# A nanobody on the helical face of an anti-sigma F factor antagonist

The nanobody covers a mostly helical surface of the anti-sigma F factor antagonist from Bacillota. Leucine and isoleucine side chains lie there beside small glycine and alanine residues, which leave parts of the backbone accessible.

Target sequence: MLLETEKVDNSLIVKIKGELDLLTAETFRNLVERAITAEKAQHLILDLEHVDFIDSSGLGVILGRYRRIREQGGNMAIVGVKPHVKRVLELAGILGIVKVYHQTEQALQEVN

Starting nanobody: EVQLVESGGGLVQAGGSLRLSCVASGITIDNYAMAWYRQPPGNERDWVATIYDDLTIYADSVKGRFTVSRDNAKNTLYLQMNSLEPEDTATYYCWDLSAEIWGQGTLVTVSS

Structure prediction before any mutation:
């Protein structure tokens, strides 16, 4: 699993390459938390364009990042989900609390 | 054989309370993401609540009235429903996000 981060204004963009599963969930949590803290980001955008698979552990860390961001008064958005990943997010209820966009630029406008 | 069996549905007066149970067999529900859905008569299945570990999220229509919890020793997921309204009338289903399976459903009827 590879993470790339970019801060734009008060938003941290996290691009994930690989899978969010039992093997990668803790690493993802730790890397994102360190990036939020180091950059003093208020908002979080997850770019899932290159994510082919999410299991229950991956869903859990997404929910955990949502809770963490909301506790500091920030907003969270998701970008670039493949159809089967979007279906899993929908069934988990994540789409009821986090909006999904096609492009990062749109997500940046909506979280501010 | 993996099964989810909902129970605890029934007829209840508006303003009343009801606790639904979802007993899992063939899988352990420990630390897995699970959800409650409901299907009102003649309508689509709507998301109600999701639990992962100790994290819970709720649809806006049930926040403050419904509480999801689980008892790992009994391999059981619960939905405590308070202040029930006629609009809560539905067949309630539990769903295991990891195994992607549905329960059989339990009917809740809320009379005015």

Numbering runs sequentially along each chain and follows no antibody scheme. Every structure here is computed, and every gain, loss or lack of effect is likewise an estimate, not a measurement.

Initially, the binder's framework residues Y37 and W47 cover target E90, L91, G93 and I97. Among its binding loops, CDR2 meets target G60, L63, R67, A92 and I97, while CDR3 meets L59, L91 and A92. Each design is made from, and compared with, the best so far, called the parent.

## CDR2 and its neighbors over target G60 and A92

The first design carries Y52->F/L97->V. In the parent, Y52 of CDR2 rests on target G60, and L97 of CDR3 on target L59 and A92. The pair is predicted to be neutral and is not kept. No reliable pose emerges, so the new contacts are unknown.

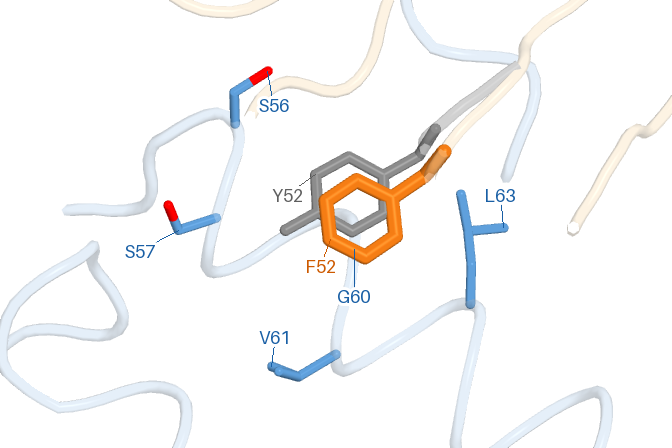
Y52->F near target S56, G60 and L63, with the old side chain gray, the new one orange and target residues blue. The close-ups each come from a single predicted structure, whose polar contacts are dashed; the text follows the consensus of the predictions, so the two can differ.

Y32->K/Y52->R puts positive charges in place of CDR1's Y32, which grazes target S56, and the ring over target G60. Predicted affinity falls. The binding geometry is uncertain, and either long, charged side chain could be responsible.

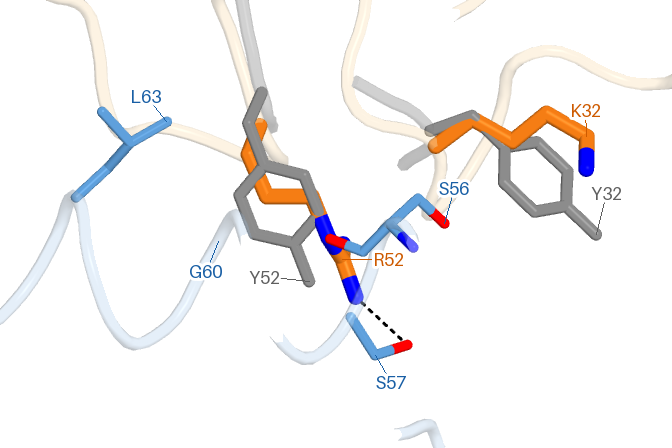
Y32->K/Y52->R with target S56, S57, G60 and L63.

T50->E replaces a CDR2 threonine that sits against target A92 and hydrogen-bonds to its backbone. This substitution is predicted to be deleterious. There is no dependable pose, but glutamate plausibly brings too much length and an unpaired charge to a site suited to a small hydroxyl group.

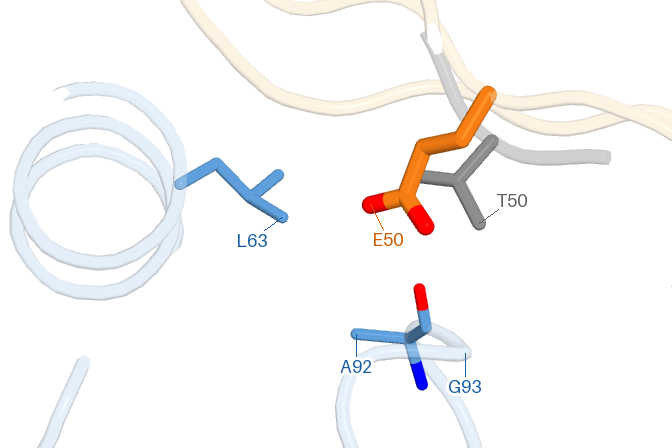
T50->E with target L63, A92 and G93.

Y52->H exchanges the tyrosine over target G60 for a smaller polar ring. The modelled interface improves, and this design becomes the parent. H52 retains the G60 contact and also meets target S56, hydrogen-bonding to its side chain and backbone. Combining ring packing with polar bonding probably accounts for the gain.

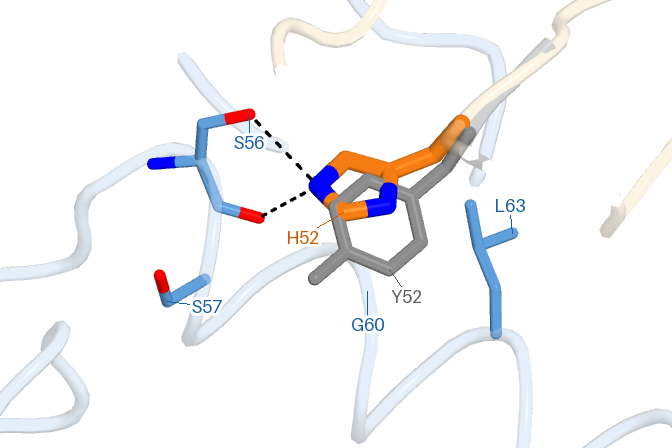
Y52->H with target S56, S57, G60 and L63.

## The margins of CDR2 and CDR3

Y58->N shrinks a CDR2 residue that only brushes target I97. Predicted affinity drops, so Y58 stays. The variant cannot be placed with confidence, and so faint an original contact does little to explain the loss.

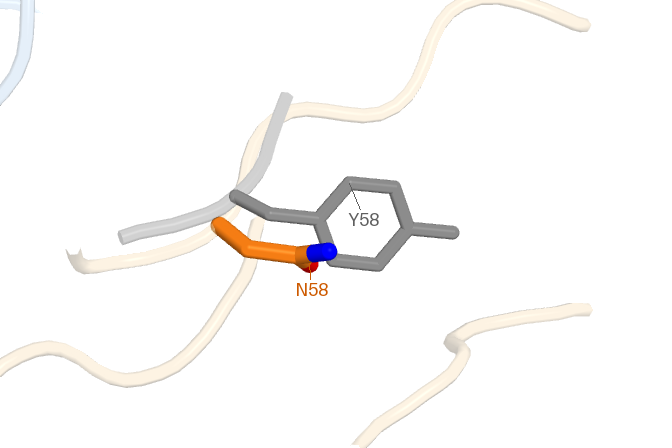
Y58->N, with no target residue near enough to draw.

In CDR3, S98->N alters a serine with no lasting target contact. The effect is predicted to be neutral, and the parent stands. N98 also lacks a steady partner, while neighboring L97 trades target S56 for V88, perhaps an even exchange.

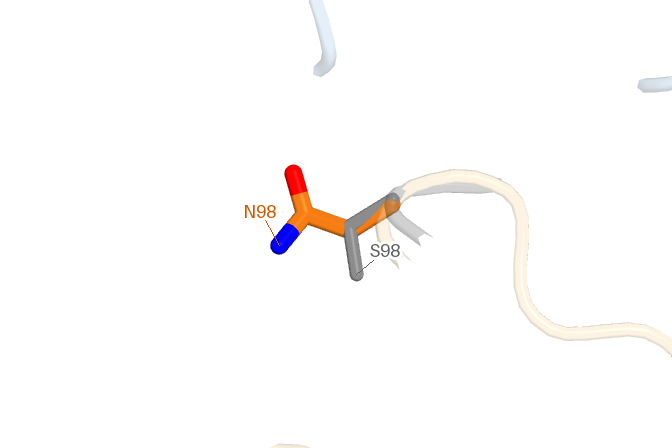
S98->N, with no target residue near enough to draw.

## Nonpolar contacts along the target's S56 to R67 helix

L55->W/I57->T changes CDR2 where L55 touches target L63 and I57 lies against target L63, Y66 and I97. The modelled interface deteriorates sharply. Without a trustworthy pose, the cause remains open: tryptophan may be too bulky, threonine too small and polar, or both.

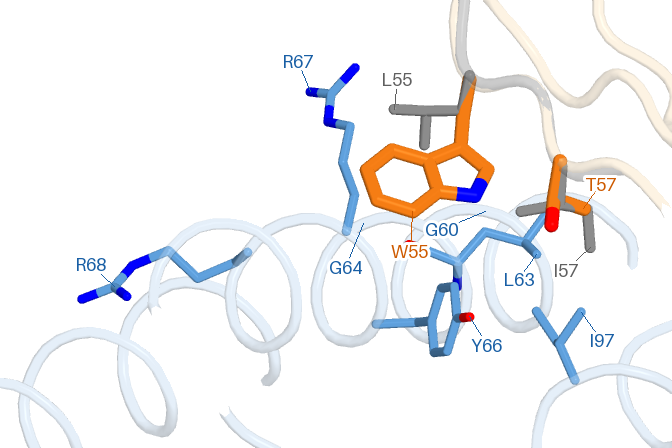
L55->W/I57->T laid onto the parent's pose, with target L63, Y66, R67 and I97.

N31->G/I57->A trims the same isoleucine and replaces CDR1's N31, whose backbone hydrogen-bonds to target S56. Predicted affinity falls steeply, and the pose is unresolved. Both designs that substantially alter I57 fare badly, suggesting that its nonpolar bulk matters, although glycine could also loosen CDR1.

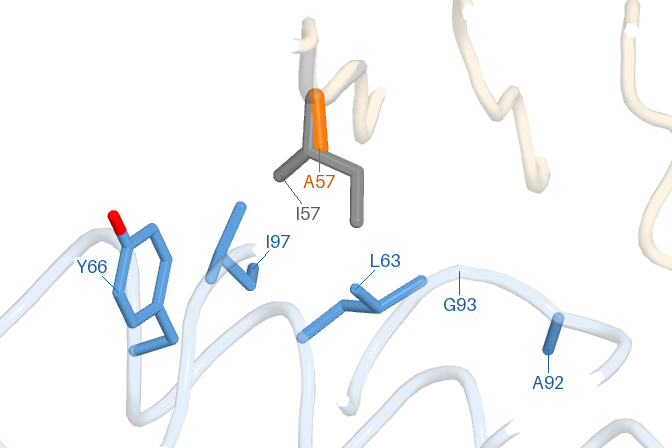
I57->A laid onto the parent's pose, with target L63, Y66 and I97.

I57->V, made alone, removes a single carbon from the side chain against target L63, Y66 and I97. It is predicted to be deleterious. Valine reaches the same partners, though binder H52 stops packing against target S56. Isoleucine probably fills this space more snugly, and it remains in the parent.

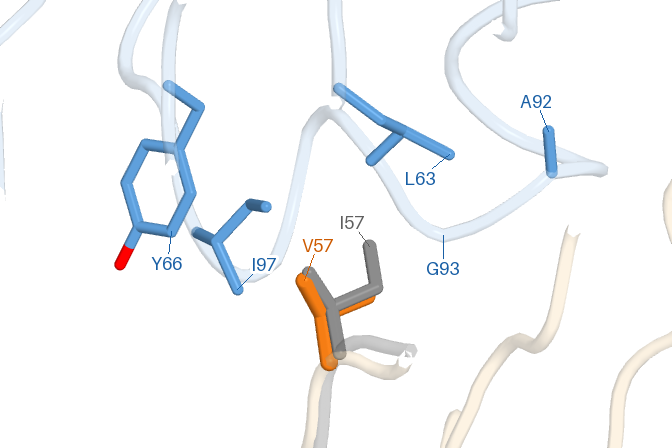
I57->V with target L63, Y66 and I97.

Y32->L/L97->F replaces the tyrosine skimming target S56 and the leucine now against target S56 and L59. The modelled interface deteriorates. Phenylalanine might fit less well than leucine, but the pose is uncertain and the two effects cannot be separated.

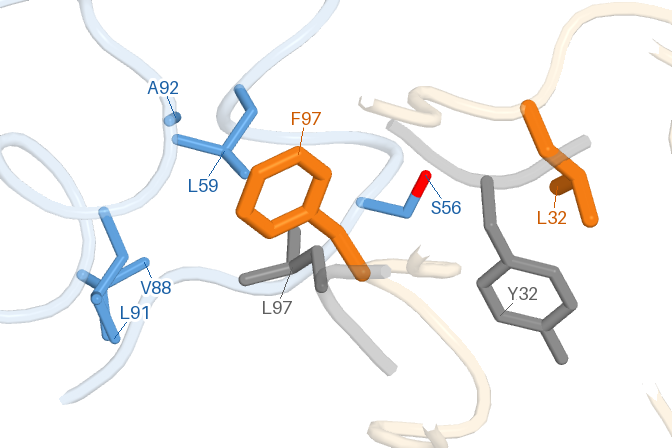
Y32->L/L97->F with target S56, L59, V88, L91 and A92.

A33->I/L55->F enlarges CDR1's A33, whose backbone hydrogen-bonds to target S56, and the leucine on target L63. Predicted affinity rises, and both substitutions are carried forward. I33 meets target L59, F55 lies against target Y66 and R67, and binder D54 gains a salt bridge to R67. Binder H52 loses its hydrogen bonds and packing with target S56, so the new contacts appear to outweigh that loss.

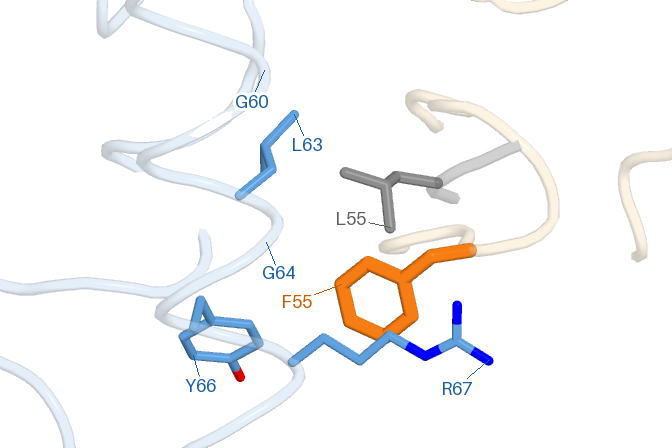
L55->F with target L63, Y66 and R67.

## Loop positions around the rim

S98->N/E100->K alters CDR3, where S98 now lightly touches target S56 and E100 has no steady partner. The pair is predicted to be beneficial and enters the parent. Neither new residue adds a contact, while binder L97 shifts from target S56 and L59 to A92. The earlier neutral result for S98->N hints that the charge reversal contributes, but it comes from a different parent.

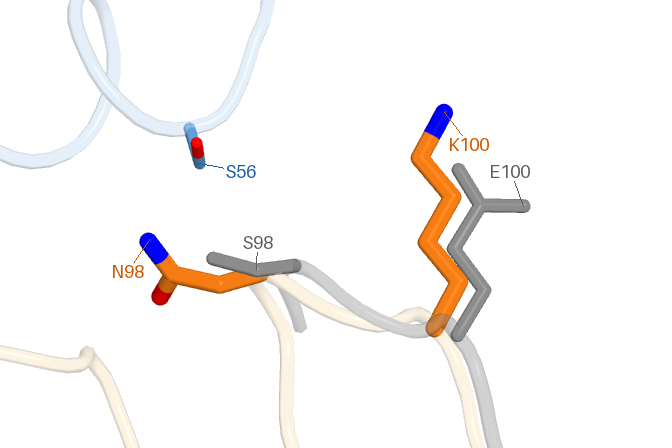
S98->N/E100->K with target S56.

Y58->V puts a short, branched side chain in place of the ring at the edge of target I97. Predicted affinity declines. V58 makes no stable contact, and binder T50 loses its packing on target A92. Since asparagine also fares poorly here, tyrosine may help by supporting the shape of CDR2.

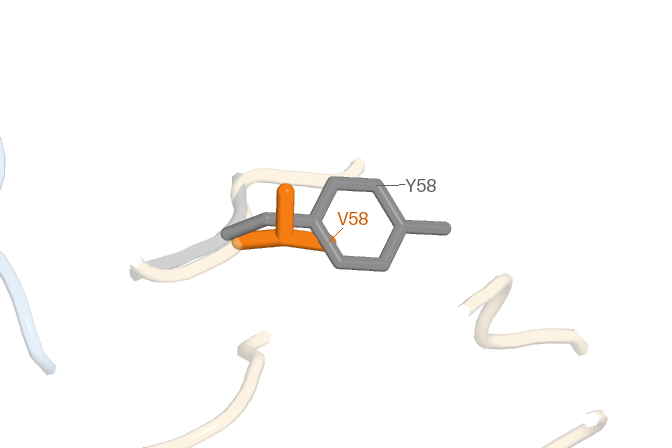
Y58->V, with no target residue near enough to draw.

T28->N/T56->P replaces threonines in CDR1 and CDR2, neither in steady contact with the target. The modelled interface improves, making this the parent. The new residues do not engage the target either, so contacts offer no explanation. Proline might stiffen CDR2, but its effect is not isolated.

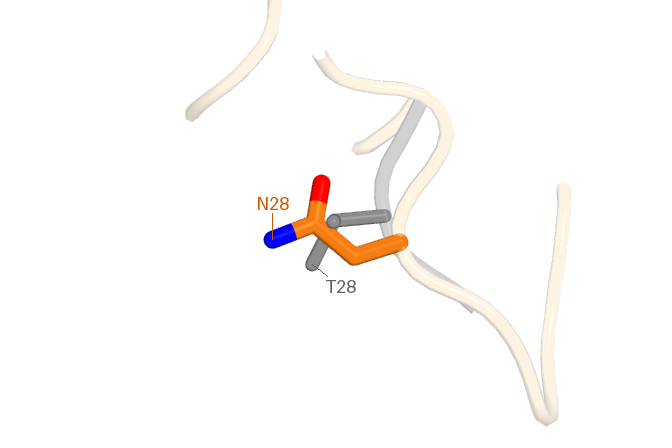
T28->N, with no target residue near enough to draw.

D30->E/P56->T lengthens a CDR1 aspartate and restores the CDR2 threonine, again at positions without regular target partners. The combination is predicted to be deleterious. No contacts appear or disappear. The result fits a structural role for P56, though E30 could equally be the cause.

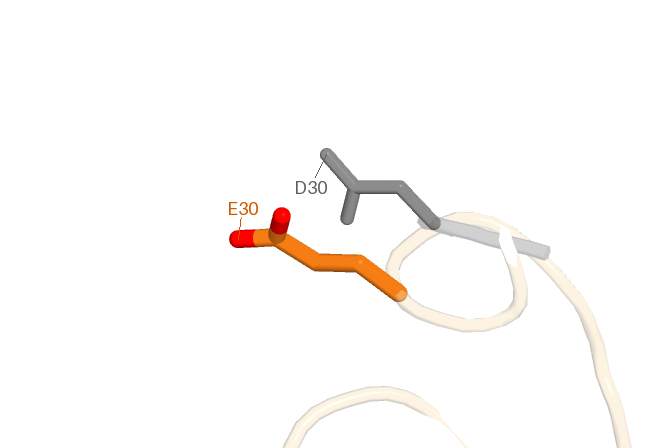
D30->E, with no target residue near enough to draw.

## The loops around target S56, L59 and R67

D54->E/L97->W changes the aspartate paired with target R67 and the leucine on target A92. Predicted affinity falls. W97 spreads across target L59, V88, L91 and A92, and binder I57 gains target G93. However, the salt bridge disappears, as does the packing of binder W47 on target G96 and of binder T50 on target A92. The large ring may gain its contacts by displacing others, or the longer acid may be the costly part.

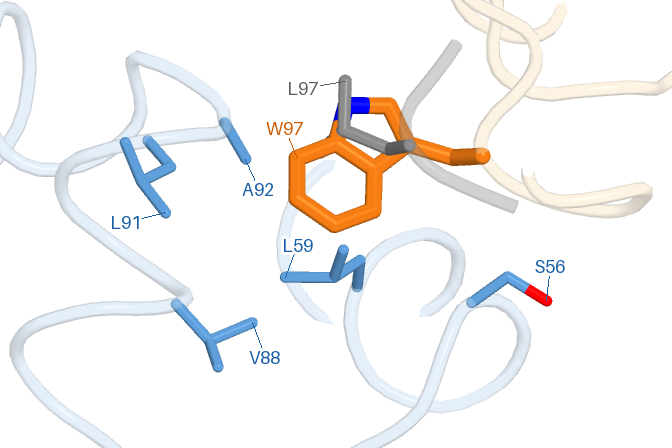
L97->W with target L59, V88, L91 and A92.

D53->E extends a CDR2 side chain that has no consistent target contact. Predicted affinity is essentially unchanged, and D53 stays. Glutamate keeps the charge and likewise finds no partner, which probably explains the indifference.

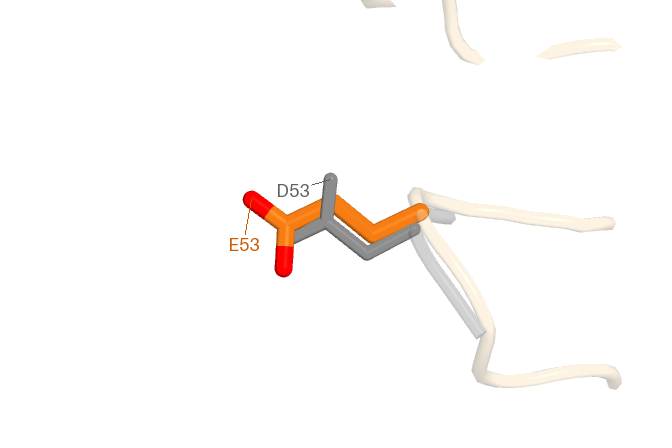
D53->E, with no target residue near enough to draw.

Y32->H replaces a CDR1 tyrosine that by now has no stable hold on the target. The substitution is predicted to be beneficial and is kept. H32 makes no steady contact itself, but binder L97 regains target S56 and L59, while binder N98 loses a hydrogen bond to S56. The benefit may therefore be indirect, arising from how CDR3 settles.

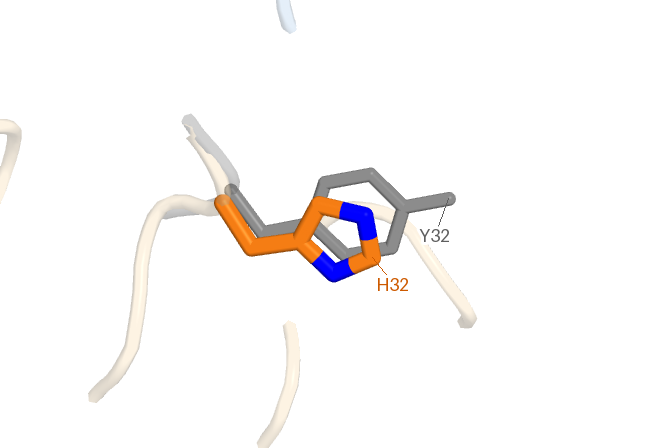
Y32->H, with no target residue near enough to draw.

F55->L returns leucine to the position lying against target Y66 and R67. The modelled interface deteriorates greatly, so F55 remains. L55 touches target L63 and R67 but misses Y66. Binder I33 and N98 gain contacts with target S56, and binder D54 recovers its lapsed salt bridge to R67, yet these do not compensate. This reversal isolates the value of F55, whose flat ring probably suits the aromatic Y66 and the long R67 side chain.

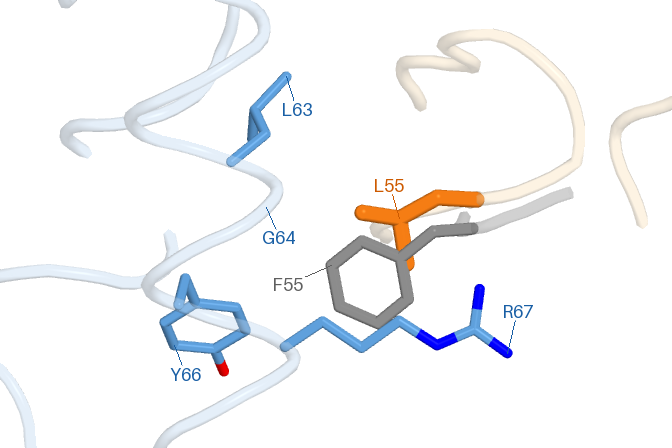
F55->L with target L63, G64, Y66 and R67.

## The interface as a whole

The best design carries T28->N/Y32->H/A33->I/Y52->H/L55->F/T56->P/S98->N/E100->K. Its predicted affinity is far above that of the starting nanobody, and its interface is modelled with confidence.

Final nanobody: EVQLVESGGGLVQAGGSLRLSCVASGINIDNHIMAWYRQPPGNERDWVATIHDDFPIYADSVKGRFTVSRDNAKNTLYLQMNSLEPEDTATYYCWDLNAKIWGQGTLVTVSS

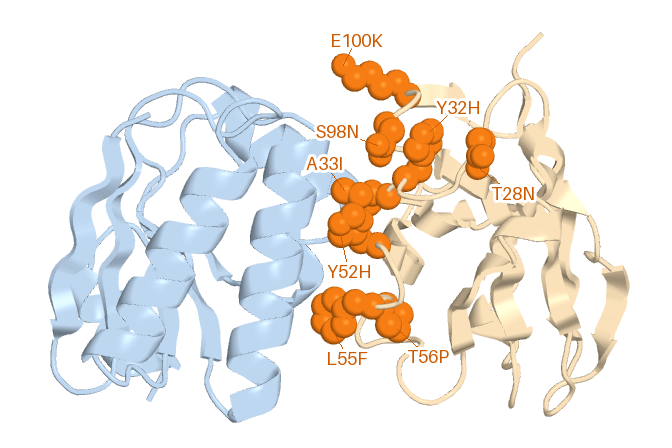
The final complex, with the target pale blue, the binder pale orange and side chains that differ from the start as orange spheres.

Against this target, the predictions favor closely fitted nonpolar side chains around hydrogen bonds to exposed backbone. Binder Y37 and T50 supply those bonds, to target L91 and A92 respectively, while binder W47 covers target G93 and G96. CDR2 does best with histidine at 52 over target G60, phenylalanine at 55 against target Y66 and R67, and isoleucine at 57 on target G93 and I97. The binder's aliphatic I33 and L97 cover target L59, with L97 also reaching S56 and A92. Away from steady contact, the models prefer histidine at binder position 32 and tyrosine at 58.

The predictions argue against glutamate at 50 and against smaller side chains at 55, 57 or 58. They also disfavor arginine at 52, tryptophan at 55 and large aromatic rings at 97, although that evidence comes only from paired substitutions.